# Reading a nanobody interface on a PqqD family protein

Target sequence, a PqqD family protein from Bacillaceae: MAIKINKHIIFHEEKNESMLINFVDNYMIGLDQVSTLIWKELMKDRDEIEIINYLAEKYQEDKKLLYKDVKEFLNDLEQAGVIKK

Starting binder, a 125-residue nanobody (VHH): QVQLVESGGGSVQAGGSLRLSCAASGRTFSLNAMAWFRQAPGKERENVAVIKLRQGIRYYAESVKGRFTISRDNAKNTVYLQMNSLKPEDTAVYYCAAKEDPDLDFRKPANYDYWGQGTQVTVSS

The predicted pose of the binder on its target:
């Protein structure tokens, strides 16, 4: 897995949510609690499998559903230009 | 089928606030995202904000970042756009839209399956 984070992204966390700000294109993405956890794992260079396993154990949730949600989240970030696969 | 009904538009002085509402009805369980778009006279329809209904990502275009907030009330199938610090440049018809396919780019209007009738927002200086 070779996910690269756009170097123009600023991460700002407040309480249990966060924001991603592109300081060149100036758009903003708000992340809820679960999405913030996924983003933090990406910043630690974790891959999709590691993230899914982490969330499944943390929330006692079905890995198949988490895989779908994580994949959709990463696709949204890629379409917005936040990451590159 | 899904029906979308906007409300909350109107006229306001620059610096003021408005809150738009979009009530969704019908087969709403199939929706992936809801969004606000706007169209000023002589301009193309542009994305303002998007909320992804499953994982809760909220996207804001550059022109409204920090001033507008998109949110939802799951109990009522309603999405809101809180518009603060309004500028004359925000004057437009605002449209609520909904999209089913999670694989299509959520910023592009062509990828949205359902549209509301539009509500006028006018910001005077």
């Amino acid at each position: 897995m070779a996910i690269k984070i756009n170097k123009h992204i600023i991460f700002h966390e407040e309480k249990n949510e966060s924001m991603l700000i592109n300081f060149v294109d100036n758009y903003m993405i708000g992340l809820d609690q679960v999405s913030t956890l996924i983003w933090k794992e990406l910043m630690k260079d974790r891959d999709e499998i590691e993230i899914i396993n982490y969330l499944a154990e943390k929330y006692q949730e079905d890995k198949k559903l988490l895989y779908k949600d994580v994949k959709e989240f990463l696709n949204d970030l890629e379409q917005a230009g936040v990451i590159k696969k | 089928q899904v029906q979308l009904v906007e409300s909350g538009g109107g006229s306001v002085q620059a610096g003021g606030s408005l809150r738009l509402s979009c009530a969704a009805s019908g087969r709403t369980f199939s929706l992936n995202a809801m969004a606000w778009f706007r169209q000023a006279p002589g301009k193309e329809r542009e994305n303002v904000a998007v909320i992804k209904l499953r994982q809760g990502i909220r996207y804001y275009a550059e022109s409204v970042k920090g001033r507008f907030t998109i949110s939802r009330d799951n109990a009522k199938n309603t999405v809101y756009l809180q518009m603060n610090s309004l500028k004359p440049e925000d004057t437009a018809v605002y449209y609520c839209a909904a999209k089913e396919d999670p694989d299509l780019d959520f910023r592009k209007p062509a990828n949205y399956d359902y549209w509301g009738q539009g509500t006028q927002v006018t910001v005077s200086s």

The site has two main parts. A target strand and its approach, N26 to L31, offer backbone groups and the side chains of Y27, M28 and I29. A helical face, K68 to A80, carries the acidic D69, E72 and D76 around the hydrophobic F73. The nanobody meets them mainly with CDR2, CDR3 and nearby framework residues. Numbering runs sequentially along each chain and follows no antibody scheme.

All structures and binding outcomes here come from computation, and none from experiment. Each mutant is built on and compared with the baseline, the best design up to that point.

## 1. R58E

Binder R58, in CDR2, forms a salt bridge with target E17, rests against G30 and shares a backbone hydrogen bond with it. Reversing its charge is predicted to be very harmful. The mutant has no reliable binding pose, perhaps because attraction to E17 turns into repulsion.

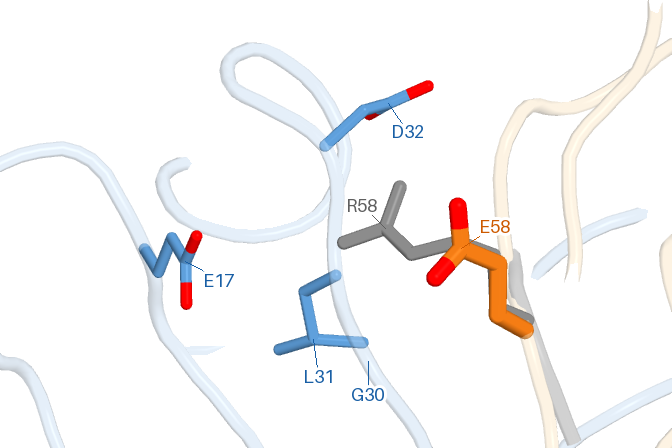
R58E near target E17, G30, L31 and D32, with the old side chain gray, the new one orange and target residues blue. These views use one predicted model apiece and draw its polar contacts as dashes; the text follows the consensus of the predictions, so the two can differ.

## 2. R54Y and F106K

Binder R54, in CDR2, bridges to target D69 and E72 while lying against the like-charged K68. F106, in CDR3, leans on target D76. The double mutant underperforms badly in silico and cannot be placed with confidence. Losing the salt bridges or the phenyl ring could be responsible.

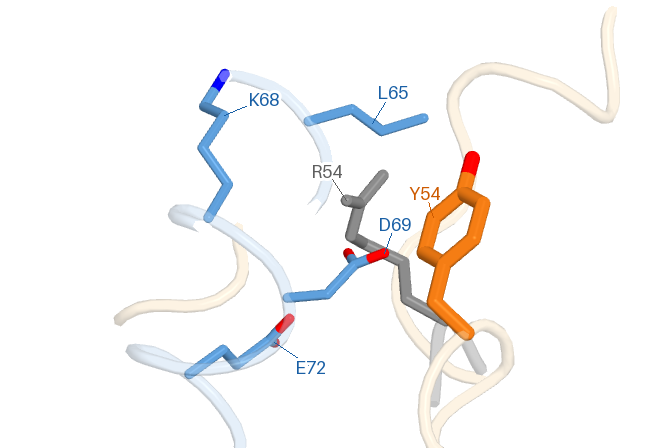
R54Y beside target L65, K68, D69 and E72.

## 3. F106A

Here only the binder ring that lies against target D76 is removed. The change is predicted to be severely harmful, and no dependable pose emerges. A methyl group probably covers too little surface to seat CDR3 on the helix.

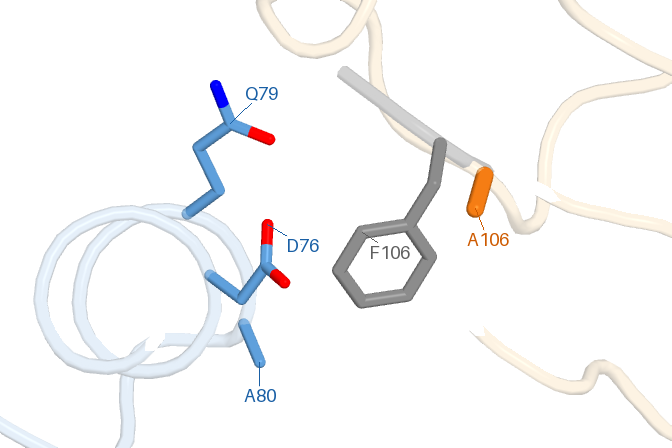
F106A with target D76, Q79 and A80.

## 4. R54K and G56D

Binder R54, the partner of target D69 and E72, becomes lysine. G56, which only grazes target G30 and D32, becomes aspartate. In silico the pair falls far below the baseline, leaving the complex uncertain. Lysine may bridge two carboxylates less well than arginine, or D56 may repel D32; the effects cannot be separated.

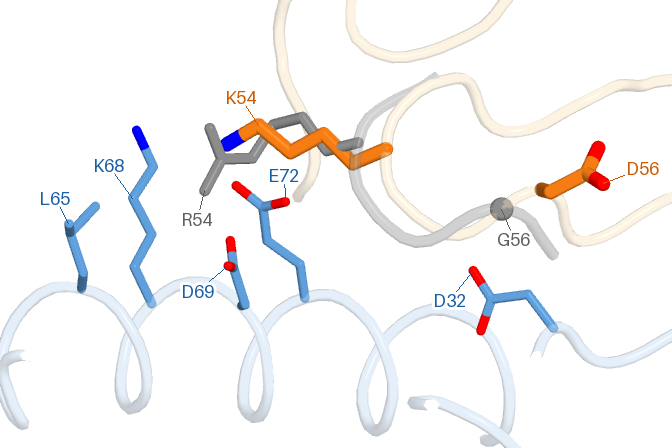
R54K and G56D among target D32, L65, K68, D69 and E72.

## 5. R107F

Binder R107, in CDR3, hydrogen-bonds to the backbone of target Q79 and touches A80. Phenylalanine here is predicted to be very harmful. No trustworthy pose remains, plausibly because the ring cannot donate that hydrogen bond.

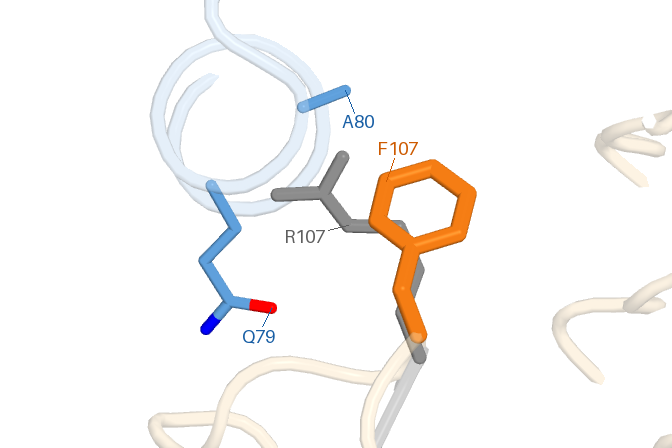
R107F next to target Q79 and A80.

## 6. Y59D and D105Q

Binder Y59, in CDR2, lies on target Y27 and I29, whereas D105, in CDR3, just brushes Q79. This mutant underperforms by a wide margin in silico and has no well-defined pose. A carboxylate facing a hydrophobic patch is the likelier culprit, although neither change is tested alone.

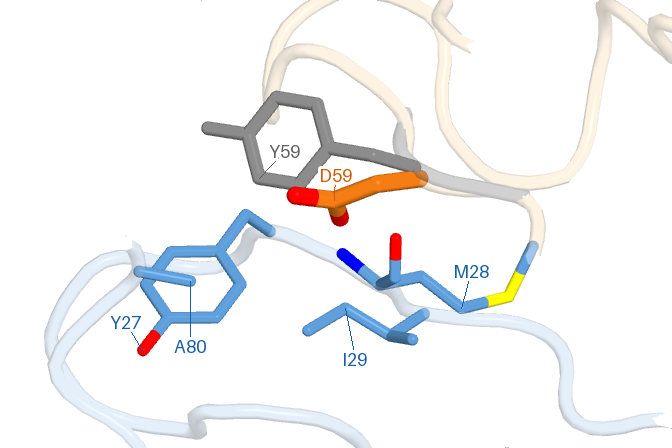
Y59D overlaid on the baseline pose, with target Y27, M28, I29 and A80.

## 7. I57M

Binder I57, in CDR2, contacts target F73. Methionine is predicted to be very helpful, and the mutant becomes the baseline. M57 touches I29, F73 and D76, although binder R54 gives up its salt bridge to E72. The longer, unbranched side chain seems better able to fill the space between strand and helix.

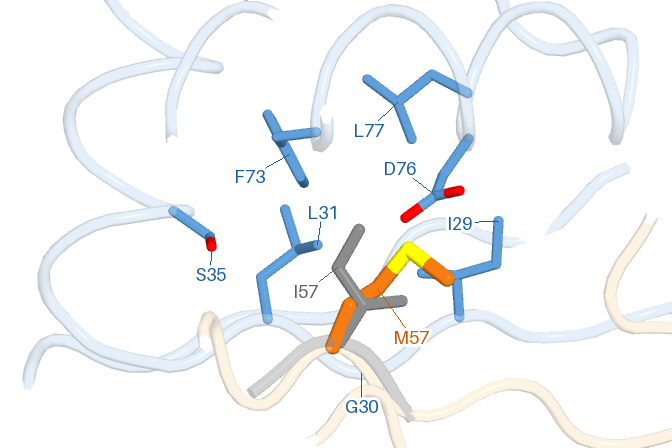
I57M among target I29, G30, L31, S35, F73, D76 and L77.

## 8. G56H

Binder G56 has no side chain and makes only glancing contact with target G30 and D32. The histidine mutant outperforms the baseline in silico, so H56 is carried forward with M57. Its ring settles against D32. Binder R58 also gains a hydrogen bond to the L31 backbone, while Q55 loses contact with F73. A polar ring probably suits this previously unused acidic edge.

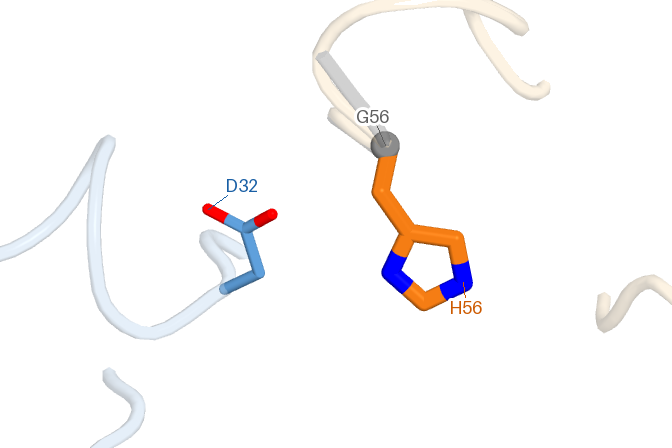
G56H beside target D32.

## 9. R58E with H56 and M57

Binder R58 now hydrogen-bonds to the backbone of target L31, in addition to its contacts with E17 and G30. Glutamate is again predicted to be very harmful. E58 retains only the backbone bond to G30. Target E72 loses its bonds to binder N32 and K52 and gains bonds to R54 and Q55, and Q55 also bonds to S35. These gains apparently fail to repay the losses.

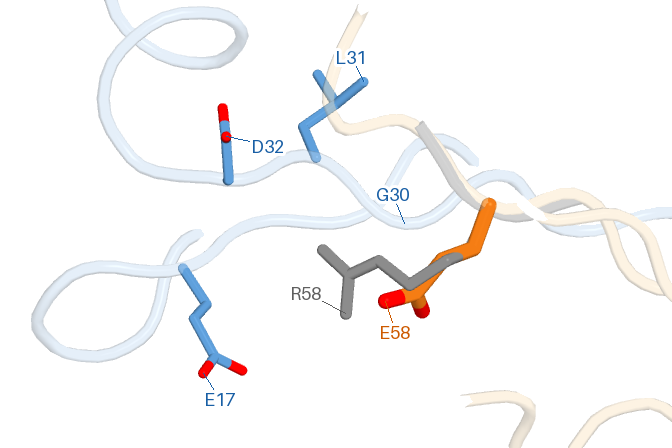
R58E with target E17, G30, L31 and D32.

## 10. Q55T and R58E

Binder Q55, in CDR2, currently just lies against target E72, and R58 contacts E17, G30 and L31. Together the changes are predicted to be helpful, and both join the baseline.

T55 fits against E72, F73 and D76 and hydrogen-bonds to D76. E58 keeps the packing and backbone bond at G30. Binder R54 regains its bridge to E72 and E62 bonds to N26, while N32 and K52 lose their bonds to E72 and D103 loses its bond to Q79.

Only Q55T distinguishes this mutant from the previous one, so threonine accounts for the recovery, probably by fitting the helix more snugly. That does not show that E58 is useful, since Q55T is never tested with R58.

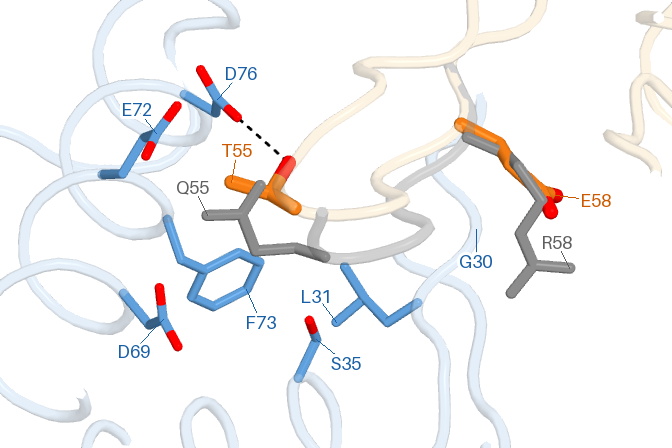
Q55T and R58E with target G30, L31, S35, D69, E72, F73 and D76.

## 11. T55A

Binder T55 touches target E72, F73 and D76, with a hydrogen bond to the last. Trimmed to alanine, it gives a mutant that underperforms sharply in silico and lacks a credible pose. Threonine's hydroxyl and its close packing may both matter, and alanine sacrifices them together.

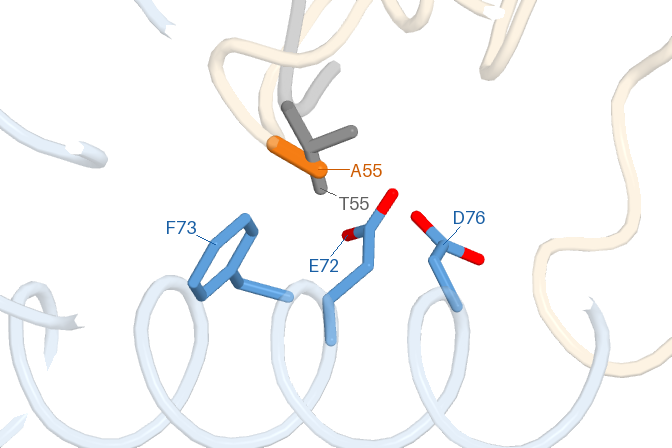
T55A facing target E72, F73 and D76.

## 12. R54H and F106Y

Binder R54 bridges to target D69 and E72, close to K68, and F106 now sits on Q79 and A80. The combination is predicted to be very harmful, with no confidently modelled complex. Histidine is shorter than arginine and mostly neutral, while tyrosine adds a hydroxyl to a packed ring. Either might disturb the fit.

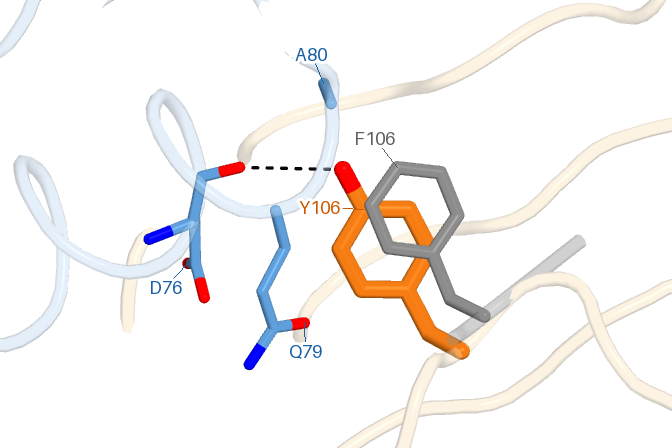
F106Y near target D76, Q79 and A80.

## 13. F106Y

This mutant changes only the binder ring resting on target Q79 and A80. It too underperforms heavily in silico. Y106 makes no lasting target contact, and binder K65 comes away from N26. The position may have little room for a hydroxyl. Since this change is enough for a large predicted loss, the previous mutant says little about H54.

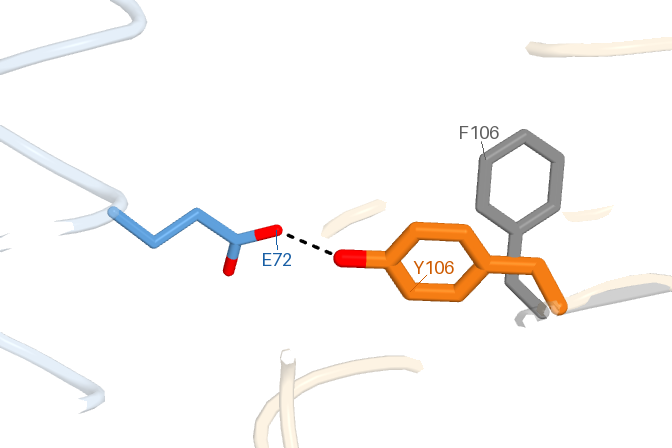
F106Y with the baseline binder overlaid on the mutant pose, and target E72 drawn.

## 14. E58T

Binder E58 lies against target G30, and their backbones share a hydrogen bond. Threonine is predicted to be harmless but no real gain, so the baseline keeps E58. T58 preserves the backbone bond and adds another to the G30 backbone, while binder T55 loses its packing on D76. In this background, backbone pairing seems to matter more than the side chain's charge.

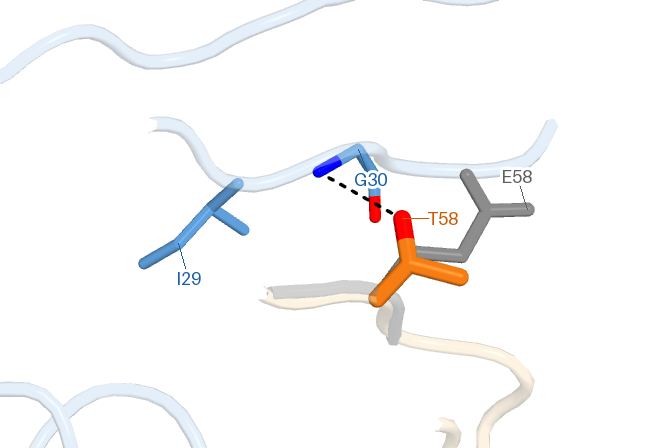
E58T alongside target I29 and G30.

## 15. R54S and P102L

Binder R54 pairs with target D69 and E72, and the backbone of P102, in CDR3, hydrogen-bonds to Q79. A large drop follows in silico: the mutant underperforms and finds no reliable pose. Serine cannot form the salt bridges, and leucine may loosen a loop shaped by proline, but neither can be singled out.

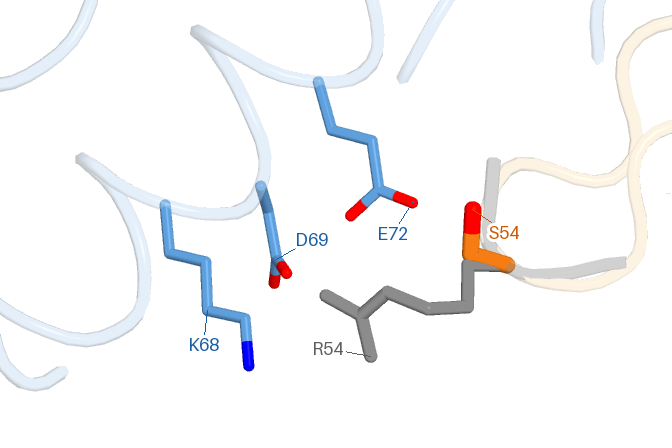
R54S overlaid on the baseline pose, with target K68, D69 and E72.

## 16. Y59I and R107V

Binder Y59 rests on target Y27, and R107 hydrogen-bonds to the Q79 backbone. Replacing both is predicted to be very harmful. I59 still touches Y27 and also reaches I29, but V107 has no stable contact. Binder K65 leaves N26, E62 switches to a backbone-to-backbone bond with it, and M57 regains F73. The lost bond at 107 is a reasonable suspect, given the R107F result, though Y59I may contribute.

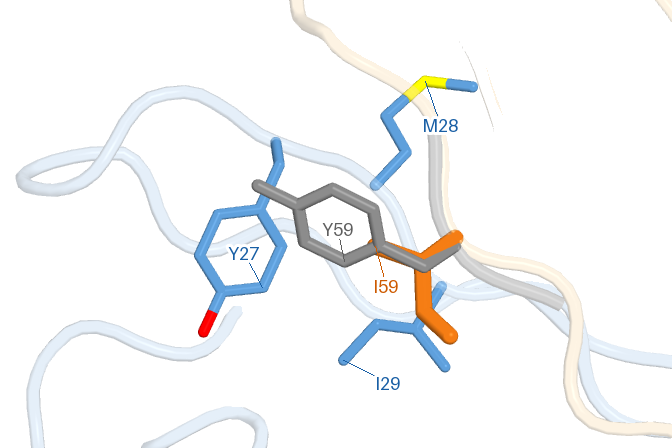
Y59I against target Y27, M28 and I29.

## 17. M57R

Binder M57 lies between target I29 and D76. With arginine here, the mutant underperforms greatly in silico. The binder shifts, and R57 holds no consistent contact. Binder T55 loses its bond to D76, and both T55 and R54 lose packing on E72, although N32 and K52 bond to E72 again. Despite the acids nearby, this largely hydrophobic recess seems unsuited to a charged group.

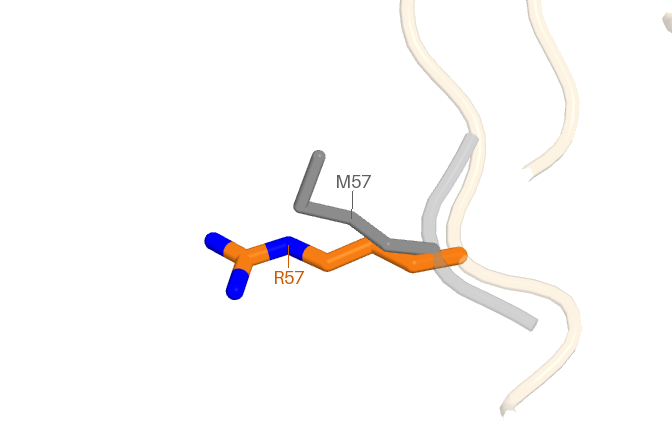
M57R with the baseline binder overlaid on the mutant pose, and no target residue near enough to draw.

## What the target asks of a binder

The best design is mutant 10, which carries Q55T, G56H, I57M and R58E. It far outperforms the starting nanobody in silico, and its interface is modelled with confidence.

Final sequence: QVQLVESGGGSVQAGGSLRLSCAASGRTFSLNAMAWFRQAPGKERENVAVIKLRTHMEYYAESVKGRFTISRDNAKNTVYLQMNSLKPEDTAVYYCAAKEDPDLDFRKPANYDYWGQGTQVTVSS

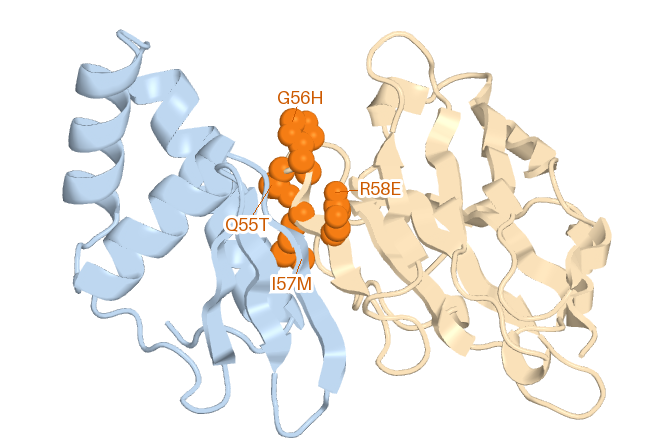
The final complex, with the target pale blue, the binder pale orange and the side chains changed from the start as orange spheres.

The predictions favor a CDR2 that spans strand and helix. Binder position 57 suits a flexible hydrophobic side chain, with methionine reaching target I29. Position 55 suits threonine, which packs on the helix and bonds to D76, and 56 suits histidine, which hydrogen-bonds to D32 in the final model. Binder K52 and R54 supply positive charge to target D76, D69 and E72. Every mutant that replaces R54 fares poorly, but each carries a second change, so the case for arginine is indirect.

Along the strand, the models retain backbone pairing of binder 58 with target G30 and of Y60 with M28, supported by Y59 on Y27 and by E62 and K65 at N26. In CDR3 they favor phenylalanine at 106, against Q79 and A80, and arginine at 107, which like P102 hydrogen-bonds to Q79.

The predictions argue against alanine at 55, arginine at 57, alanine or tyrosine at 106, and hydrophobic replacements at 107. Glutamate at 58 depends on its setting: it is predicted to be very harmful with Q55 and is tolerated with T55.